Biochemist: This site mixes greasy and aromatic side chains with amides and charges, so a binder has to cover nonpolar surface without stranding polar groups. The target is a type II secretion system GspG C-terminal domain-containing protein from a Candidatus Saccharibacteria bacterium.

Target sequence: MVFIALPALQRNQRDTQRKNDLNRELTAVRNYQANNKNQVPTGNWRVIFASYLNPDNNSEFKDPDGSDYDFSGTNYTAANGEYIRKRKHDNGQSLIIVYWGASCGEGKLQQKQGNNSIALSMTLDGGGVYCVNN

Starting nanobody: QVQLQESGGGLVQPGGSLRLSCAASGSIGDFVGMGWYRQTPGNQRELVATITVGNPKDYADSLKGRFTISRENAENTVYLQMNSLKPEDTAIYYCKYTVLTSGSRLENYWGQGTQVTVSS

Computed backbone of the complex, before any changes:
Amino acid sequence: MVFIALPALQRNQRDTQRKNDLNRELTAVRNYQANNKNQVPTGNWRVIFASYLNPDNNSEFKDPDGSDYDFSGTNYTAANGEYIRKRKHDNGQSLIIVYWGASCGEGKLQQKQGNNSIALSMTLDGGGVYCVNN
Amino acid sequence: QVQLQESGGGLVQPGGSLRLSCAASGSIGDFVGMGWYRQTPGNQRELVATITVGNPKDYADSLKGRFTISRENAENTVYLQMNSLKPEDTAIYYCKYTVLTSGSRLENYWGQGTQVTVSS
Repeated sequence: MVFIALPALQRNQRDTQRKNDLNRELTAVRNYQANNKNQVPTGNWRVIFASYLNPDNNSEFKDPDGSDYDFSGTNYTAANGEYIRKRKHDNGQSLIIVYWGASCGEGKLQQKQGNNSIALSMTLDGGGVYCVNN
Repeated sequence: QVQLQESGGGLVQPGGSLRLSCAASGSIGDFVGMGWYRQTPGNQRELVATITVGNPKDYADSLKGRFTISRENAENTVYLQMNSLKPEDTAIYYCKYTVLTSGSRLENYWGQGTQVTVSS
């Protein structure tokens, strides 16, 4: 029998949900692109993707700490190719970072040309950043 | 709380036109979309047309070209222009208003319905 401290287990479960939620967001982006001539939208992503993320009100899209997700946009150049390592917005919402002109790389962003190239990231409680890209 | 005021229904001859309107008022939440559905006796409500932030105008395939949905900018009013009406368009038409709440939950508000009757 393996001993696992309860706080570490709970942290791992929260981070697992965060990774799953980020993949759900990426899927929503791809579904939006399919409906919108391959465009990735600008504007209020919470509202834009609401019907993609939870169309039947059966699968909430919310951080495991009970806060809503907030989307913060930047690009490869403004981020200087680096992941933003901030989990929470000052208002208490949990951050998803959107990087235009970027794809995911080990430890750093990679530059990716194209008006519709984006990477998405979350900072995890267990450390590090989880990144997905279209 | 959102209140919906529908108008524009009635009796019209085949080939005629009607314009439905739906004005939303009350507490303004995070707007997601508005649209029209219709229902005939013994059947489920079916999509007619919607306008949403995440999906532009969407129409039932069989109604494309005859019906046009529009929304006035900066107003919570949606219109359905119905042209070339046929007897099979006879139904109760319902306005739907959708807002966003926490957890990406969608809350739908329905109007009371307006009767459209296409008969000679």

Structural biologist: Every structure and outcome here is a computed prediction, with no measurement behind it. Numbering runs sequentially along each chain, not by an antibody scheme. Swaps are always in the binder, and the partners they contact are the target's.

Biochemist: Is G103F with L106I an improvement on the starting design?

Structural biologist: No, it's predicted to be a long step backward. In CDR3, G103 hydrogen-bonds through its backbone to the target's F61 and D68, while L106 rests on A50 and S51. The mutant has no reliable placement, so its contacts are unknown.

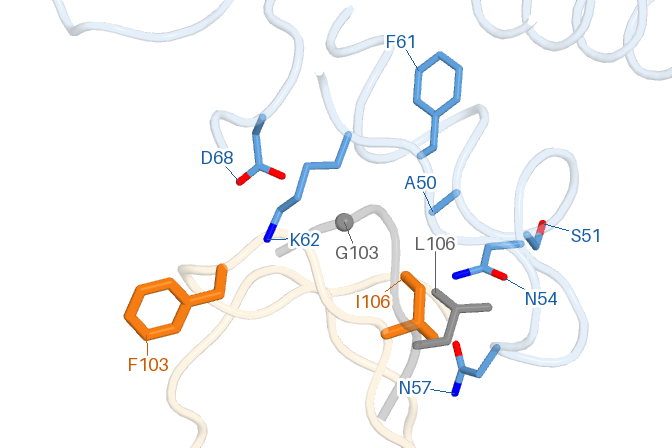
G103F and L106I overlaid on the earlier pose near A50, F61 and D68, with old side chains gray, new ones orange and target residues blue. Throughout, dashed lines are the polar contacts of just the one model drawn; the text goes by what most predictions agree on, which may be fewer bonds.

Biochemist: Does D30P with T101F make the binder stickier?

Structural biologist: No, far less sticky in the model, with no dependable pose. Proline cannot keep the salt bridge from CDR1's D30 to the target's R46, and phenylalanine adds bulk where T101 only grazes R46. Either could matter.

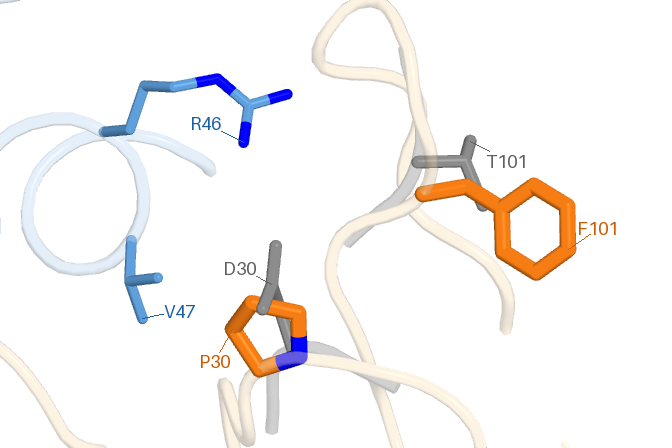
D30P and T101F overlaid on the earlier pose near R46 and V47.

Biochemist: Is L100S with S102G bad news?

Structural biologist: Yes, predicted binding suffers badly, and the pose is uncertain. L100 covers the target's R46, V47 and A50, and S102 hydrogen-bonds to K62 and D68. Trimming both probably sacrifices nonpolar and polar contact together.

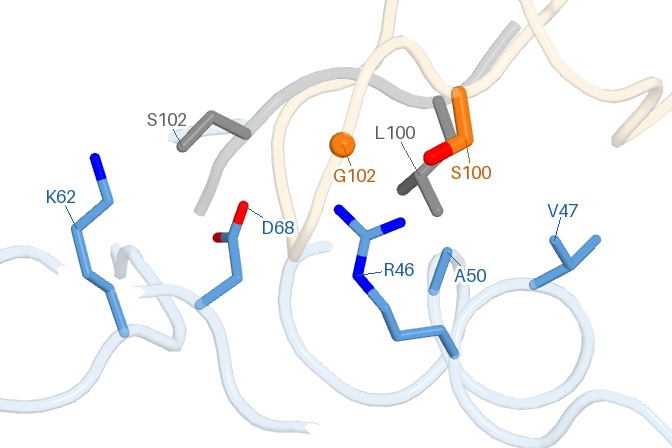
L100S and S102G overlaid on the earlier pose near R46, V47, K62 and D68.

Biochemist: Is binding better after P56V and G103A?

Structural biologist: It's predicted to be much worse. CDR2's P56 only brushes the target's N36. Replacing proline and glycine changes backbone preferences in two loops, but without a credible pose I can't apportion blame.

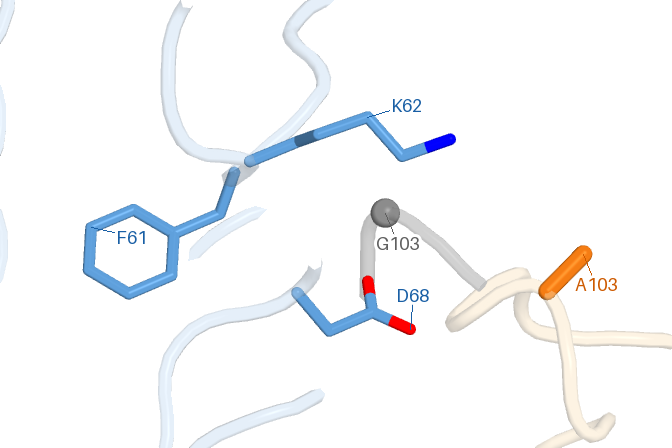
G103A overlaid on the earlier pose near F61, K62 and D68.

Biochemist: Does G103Y with L106Q improve things?

Structural biologist: No, it's a large predicted setback, with no settled pose. Glutamine puts a polar amide where leucine meets the target's A50 and S51. That may hurt, though I can't separate it from the tyrosine.

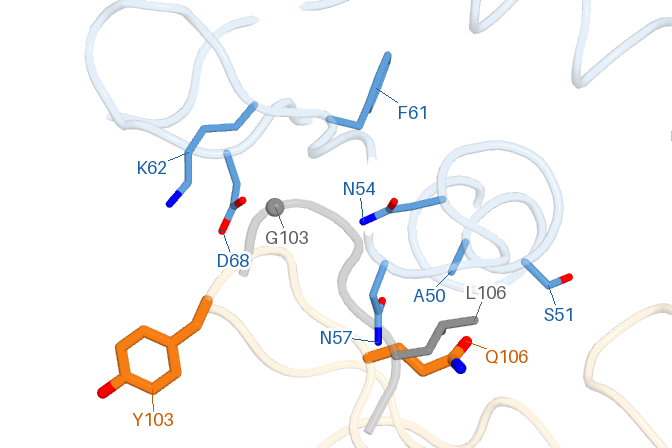
G103Y and L106Q overlaid on the earlier pose near A50, S51, F61 and D68.

Biochemist: Is the L100F, R105S mutant stickier?

Structural biologist: No, it's expected to be less sticky, and its placement is unclear. Phenylalanine stays nonpolar but may fit the target's R46 and V47 poorly, while serine lacks the reach that lets R105 lie against N57.

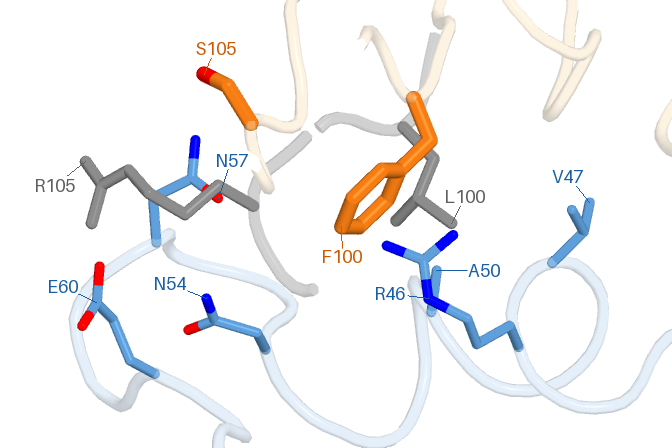
L100F and R105S overlaid on the earlier pose near R46, V47 and N57.

Biochemist: Does R105L with L106Y spell trouble?

Structural biologist: Yes, computed binding falls sharply. These swaps remove a charge beside the target's N57 and put a ring by A50 and S51. With no trustworthy pose, crowding is only a guess.

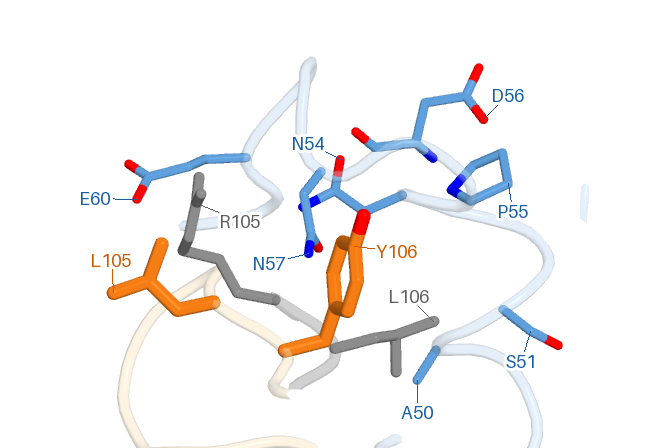
R105L and L106Y overlaid on the earlier pose near A50, S51 and N57.

Biochemist: Better or not after G54F and S104N?

Structural biologist: Much worse, by prediction. The binder's G54 hydrogen-bonds to the target's Y52, and S104 to the target's N54, both through backbone. The mutant isn't convincingly placed, and those contacts don't explain why.

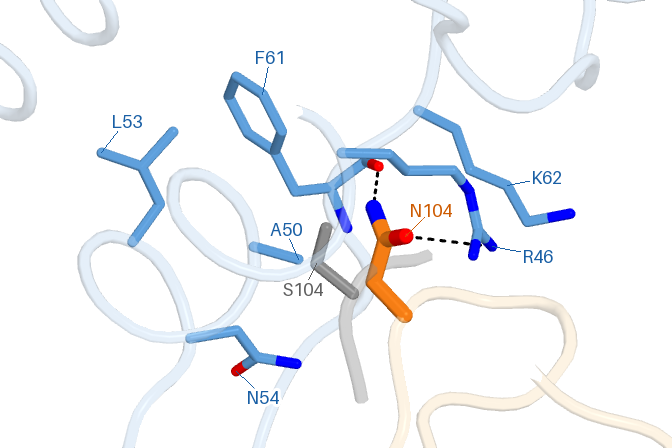
S104N among target residues R46, L53, N54 and F61.

Biochemist: Is G103Y with S104W an improvement?

Structural biologist: Yes, a predicted improvement, and it becomes the current lead. W104 keeps the backbone bond to the target's N54, nestles against R46, F49, A50, L53, F61, D68 and F71, and hydrogen-bonds to Y69's backbone. Y103 lies against R46, D68, D70 and Q93, bonding to R46 and N91.

Biochemist: At what cost?

Structural biologist: The binder's D30 salt bridge goes, as do the bond from S102 to K62 and L100's contact with A50. I infer that burying the rings outweighs those losses. Y103 fared poorly alongside L106Q, so its value may depend on its neighbors.

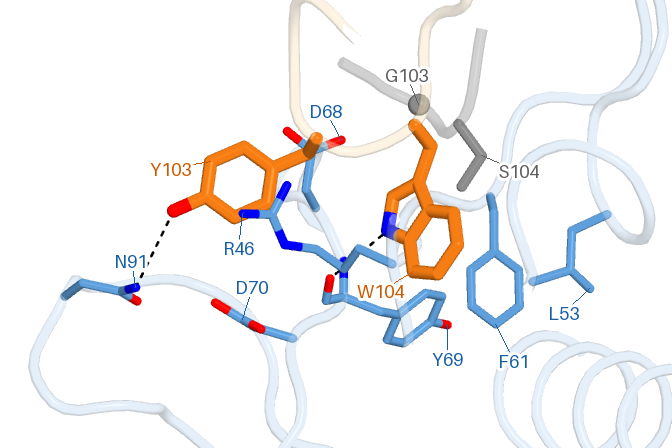
G103Y and S104W among target residues R46, L53, F61, D68 and Y69.

Biochemist: Do G54D and L106K make the current lead stickier?

Structural biologist: No, far less sticky in the prediction. K106 gains a hydrogen bond to the target's S51 but gives up packing on A50 and P55. D54 loses glycine's backbone bonds to N36 and Y52 and merely skims I48. Charges probably sit poorly beside these nonpolar surfaces.

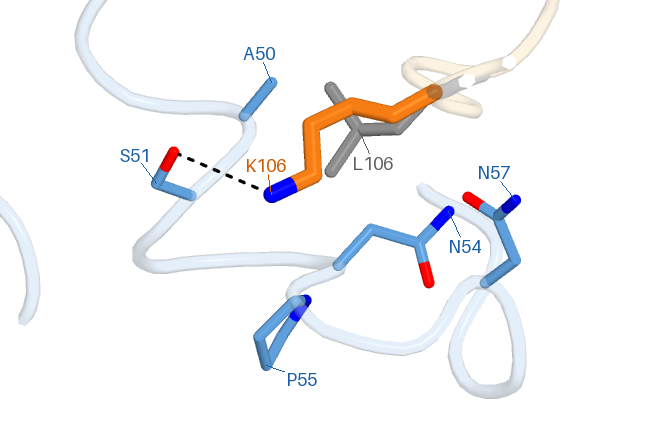
L106K near target residues A50, S51, P55 and N57.

Biochemist: Is G54F with R105K bad news?

Structural biologist: No, good news: predicted binding rises, and both swaps join the current lead. F54 settles against the target's N31, Y32, F49 and Y52, keeping the backbone bond to N36, and the binder's P56 now meets N35. K105 has less contact with N57 than arginine did, so the ring is the likelier contributor. Its earlier poor showing came with S104N and without the CDR3 aromatics, so context appears to matter.

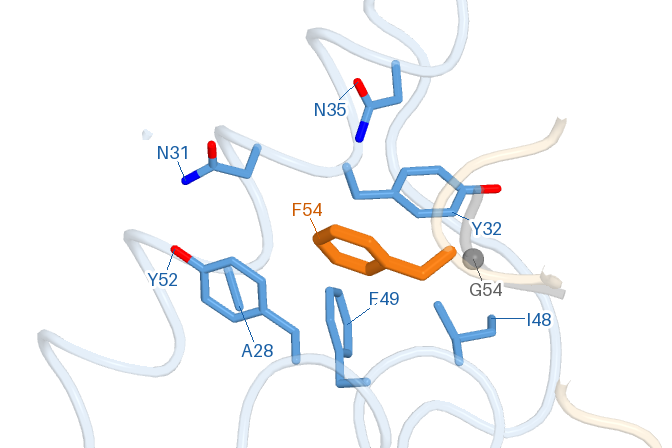
G54F among target residues N31, Y32, F49 and Y52.

Biochemist: Is binding better with V53I and W104I?

Structural biologist: No, modelled binding is far worse, with no firm pose. The binder's V53 sits on the target's V47 and I48, where isoleucine adds bulk. At 104, isoleucine offers neither tryptophan's broad face nor its ring NH, so being greasy may not suffice.

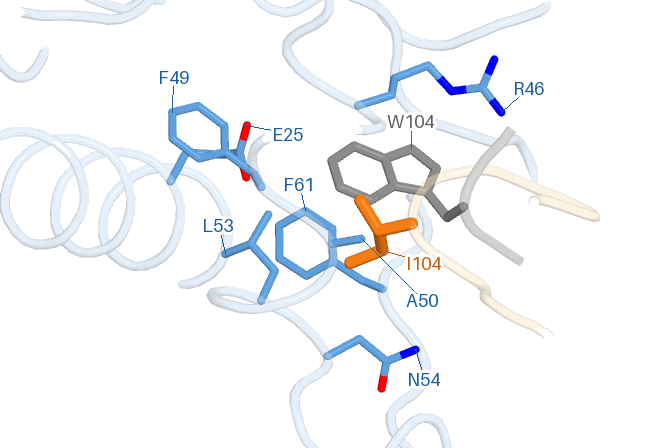
W104I near target residues R46, F49, L53 and F61.

Biochemist: Does V53L with F54Y improve on the current lead?

Structural biologist: No, it's a big predicted step backward. L53 still covers the target's V47 and I48, and Y54 keeps the ring contacts while adding a hydrogen bond to A28's backbone. The binder's P56 leaves N35, but the contacts don't explain so large a drop.

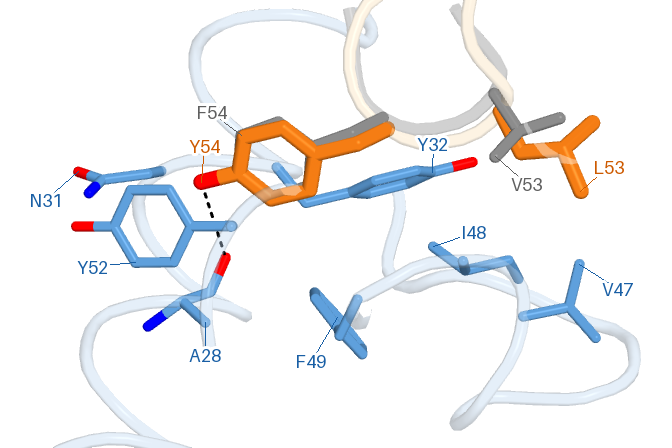
V53L and F54Y near target residues A28, Y32, V47 and I48.

Biochemist: Any stickier with F54D and Y103S?

Structural biologist: Far less sticky, the model says, and it can't place the binder confidently. One ring leaves the target's Y32, F49 and Y52, another leaves R46, D68 and Q93. Small polar replacements presumably leave both patches uncovered.

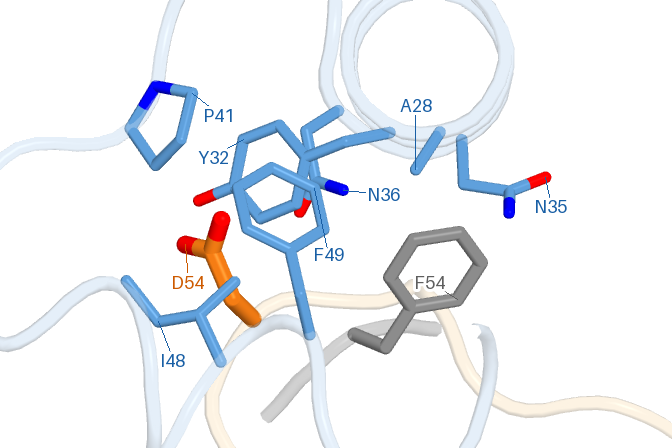
F54D overlaid on the earlier pose near Y32, I48 and F49.

Biochemist: Do Y103S and W104N hurt?

Structural biologist: Yes, predicted binding suffers greatly, and the pose is unresolved. Serine and asparagine can hydrogen-bond, but probably can't replace two rings spread across the target's R46 and D68.

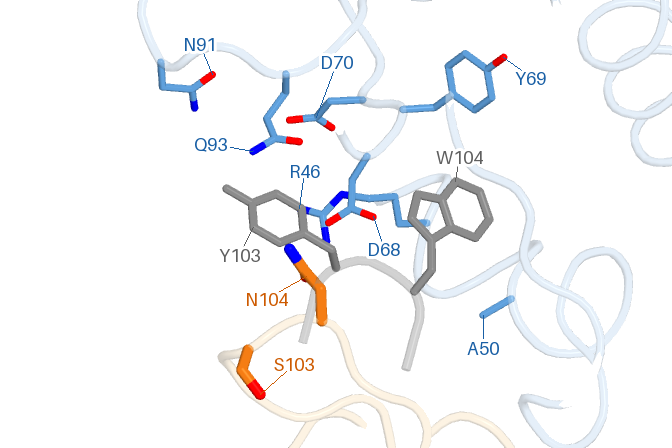
Y103S and W104N overlaid on the earlier pose near R46, D68 and Y69.

Biochemist: Is binding better after F54D and W104Y?

Structural biologist: It's computed to be much worse, with no reliable pose. Tyrosine may underfill tryptophan's space by the target's L53, F61 and F71. But aspartate at binder position 54 has accompanied large drops already, so tyrosine isn't fairly tested.

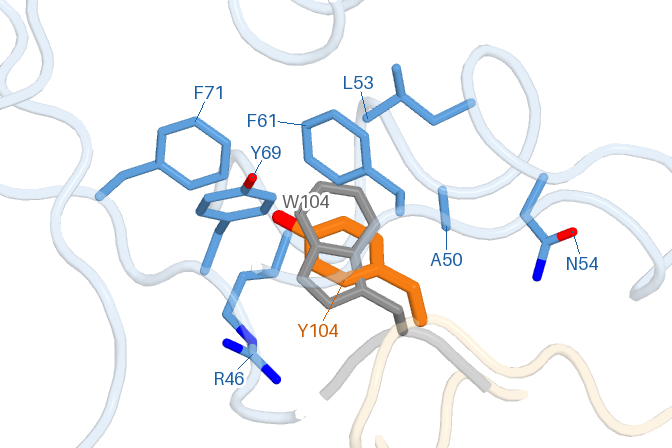
W104Y near target residues R46, L53, F61 and F71.

Biochemist: Is F31M with L106I an improvement?

Structural biologist: No, a predicted step backward. In CDR1, M31 only grazes the target's V47, as phenylalanine did. I106 keeps A50 and the backbone bond to N57, and adds S51. These contacts don't account for the decline.

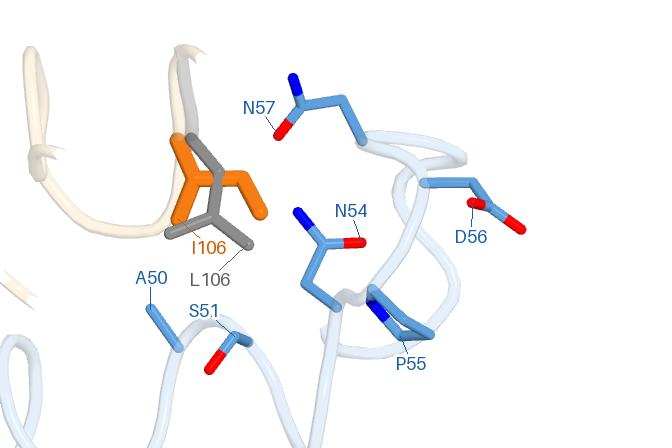
L106I near target residues A50, S51 and N57.

Biochemist: Does F31T with F54R make it stickier?

Structural biologist: No, it's expected to be far less sticky, with no clear pose. Arginine brings charge to the target's Y32, F49 and Y52, plausibly a poor substitute for the ring. F31 contributes little contact but might support its own loop.

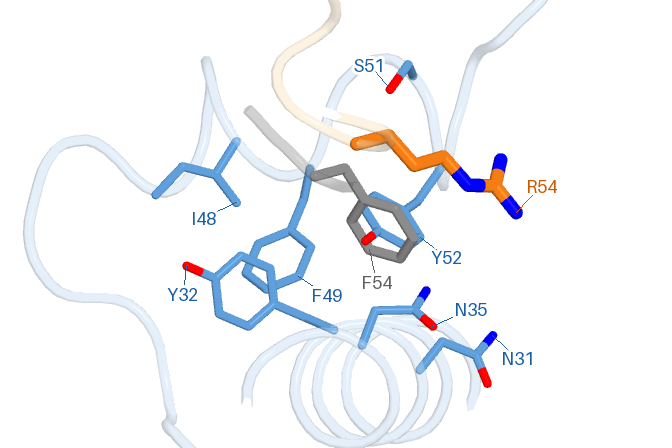
F54R near target residues Y32, F49 and Y52.

Biochemist: So which design comes out best?

Structural biologist: The one carrying G54F, G103Y, S104W and R105K. It's predicted to bind far better than the start, though confidence in its interface is only moderate.

Its sequence: QVQLQESGGGLVQPGGSLRLSCAASGSIGDFVGMGWYRQTPGNQRELVATITVFNPKDYADSLKGRFTISRENAENTVYLQMNSLKPEDTAIYYCKYTVLTSYWKLENYWGQGTQVTVSS

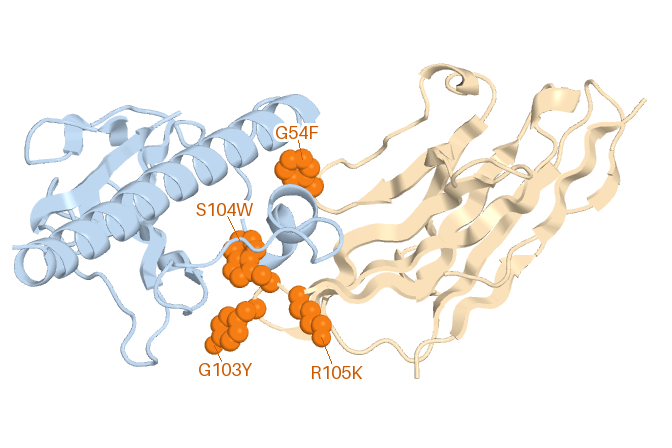
The final complex, with the target pale blue, the binder pale orange and side chains changed from the start as orange spheres.

Biochemist: What does this target want from a binder?

Structural biologist: The predictions favor aromatic rings on two patches. In CDR3, tryptophan at 104 meets the target's F49, L53, F61 and F71, with tyrosine at 103 against R46 and D68. In CDR2, phenylalanine at 54 meets Y32, F49 and Y52. Around them, the binder's V53, L100 and L106 supply nonpolar contact, and its N55 and P56 rest on the target's N35.

They disfavor charge at 54, small polar replacements for the rings, and trading packing for a hydrogen bond. Even conservative changes at 53 and 106 appear in poorer mutants. Since every swap came paired, these preferences are firmer for combinations than for single residues.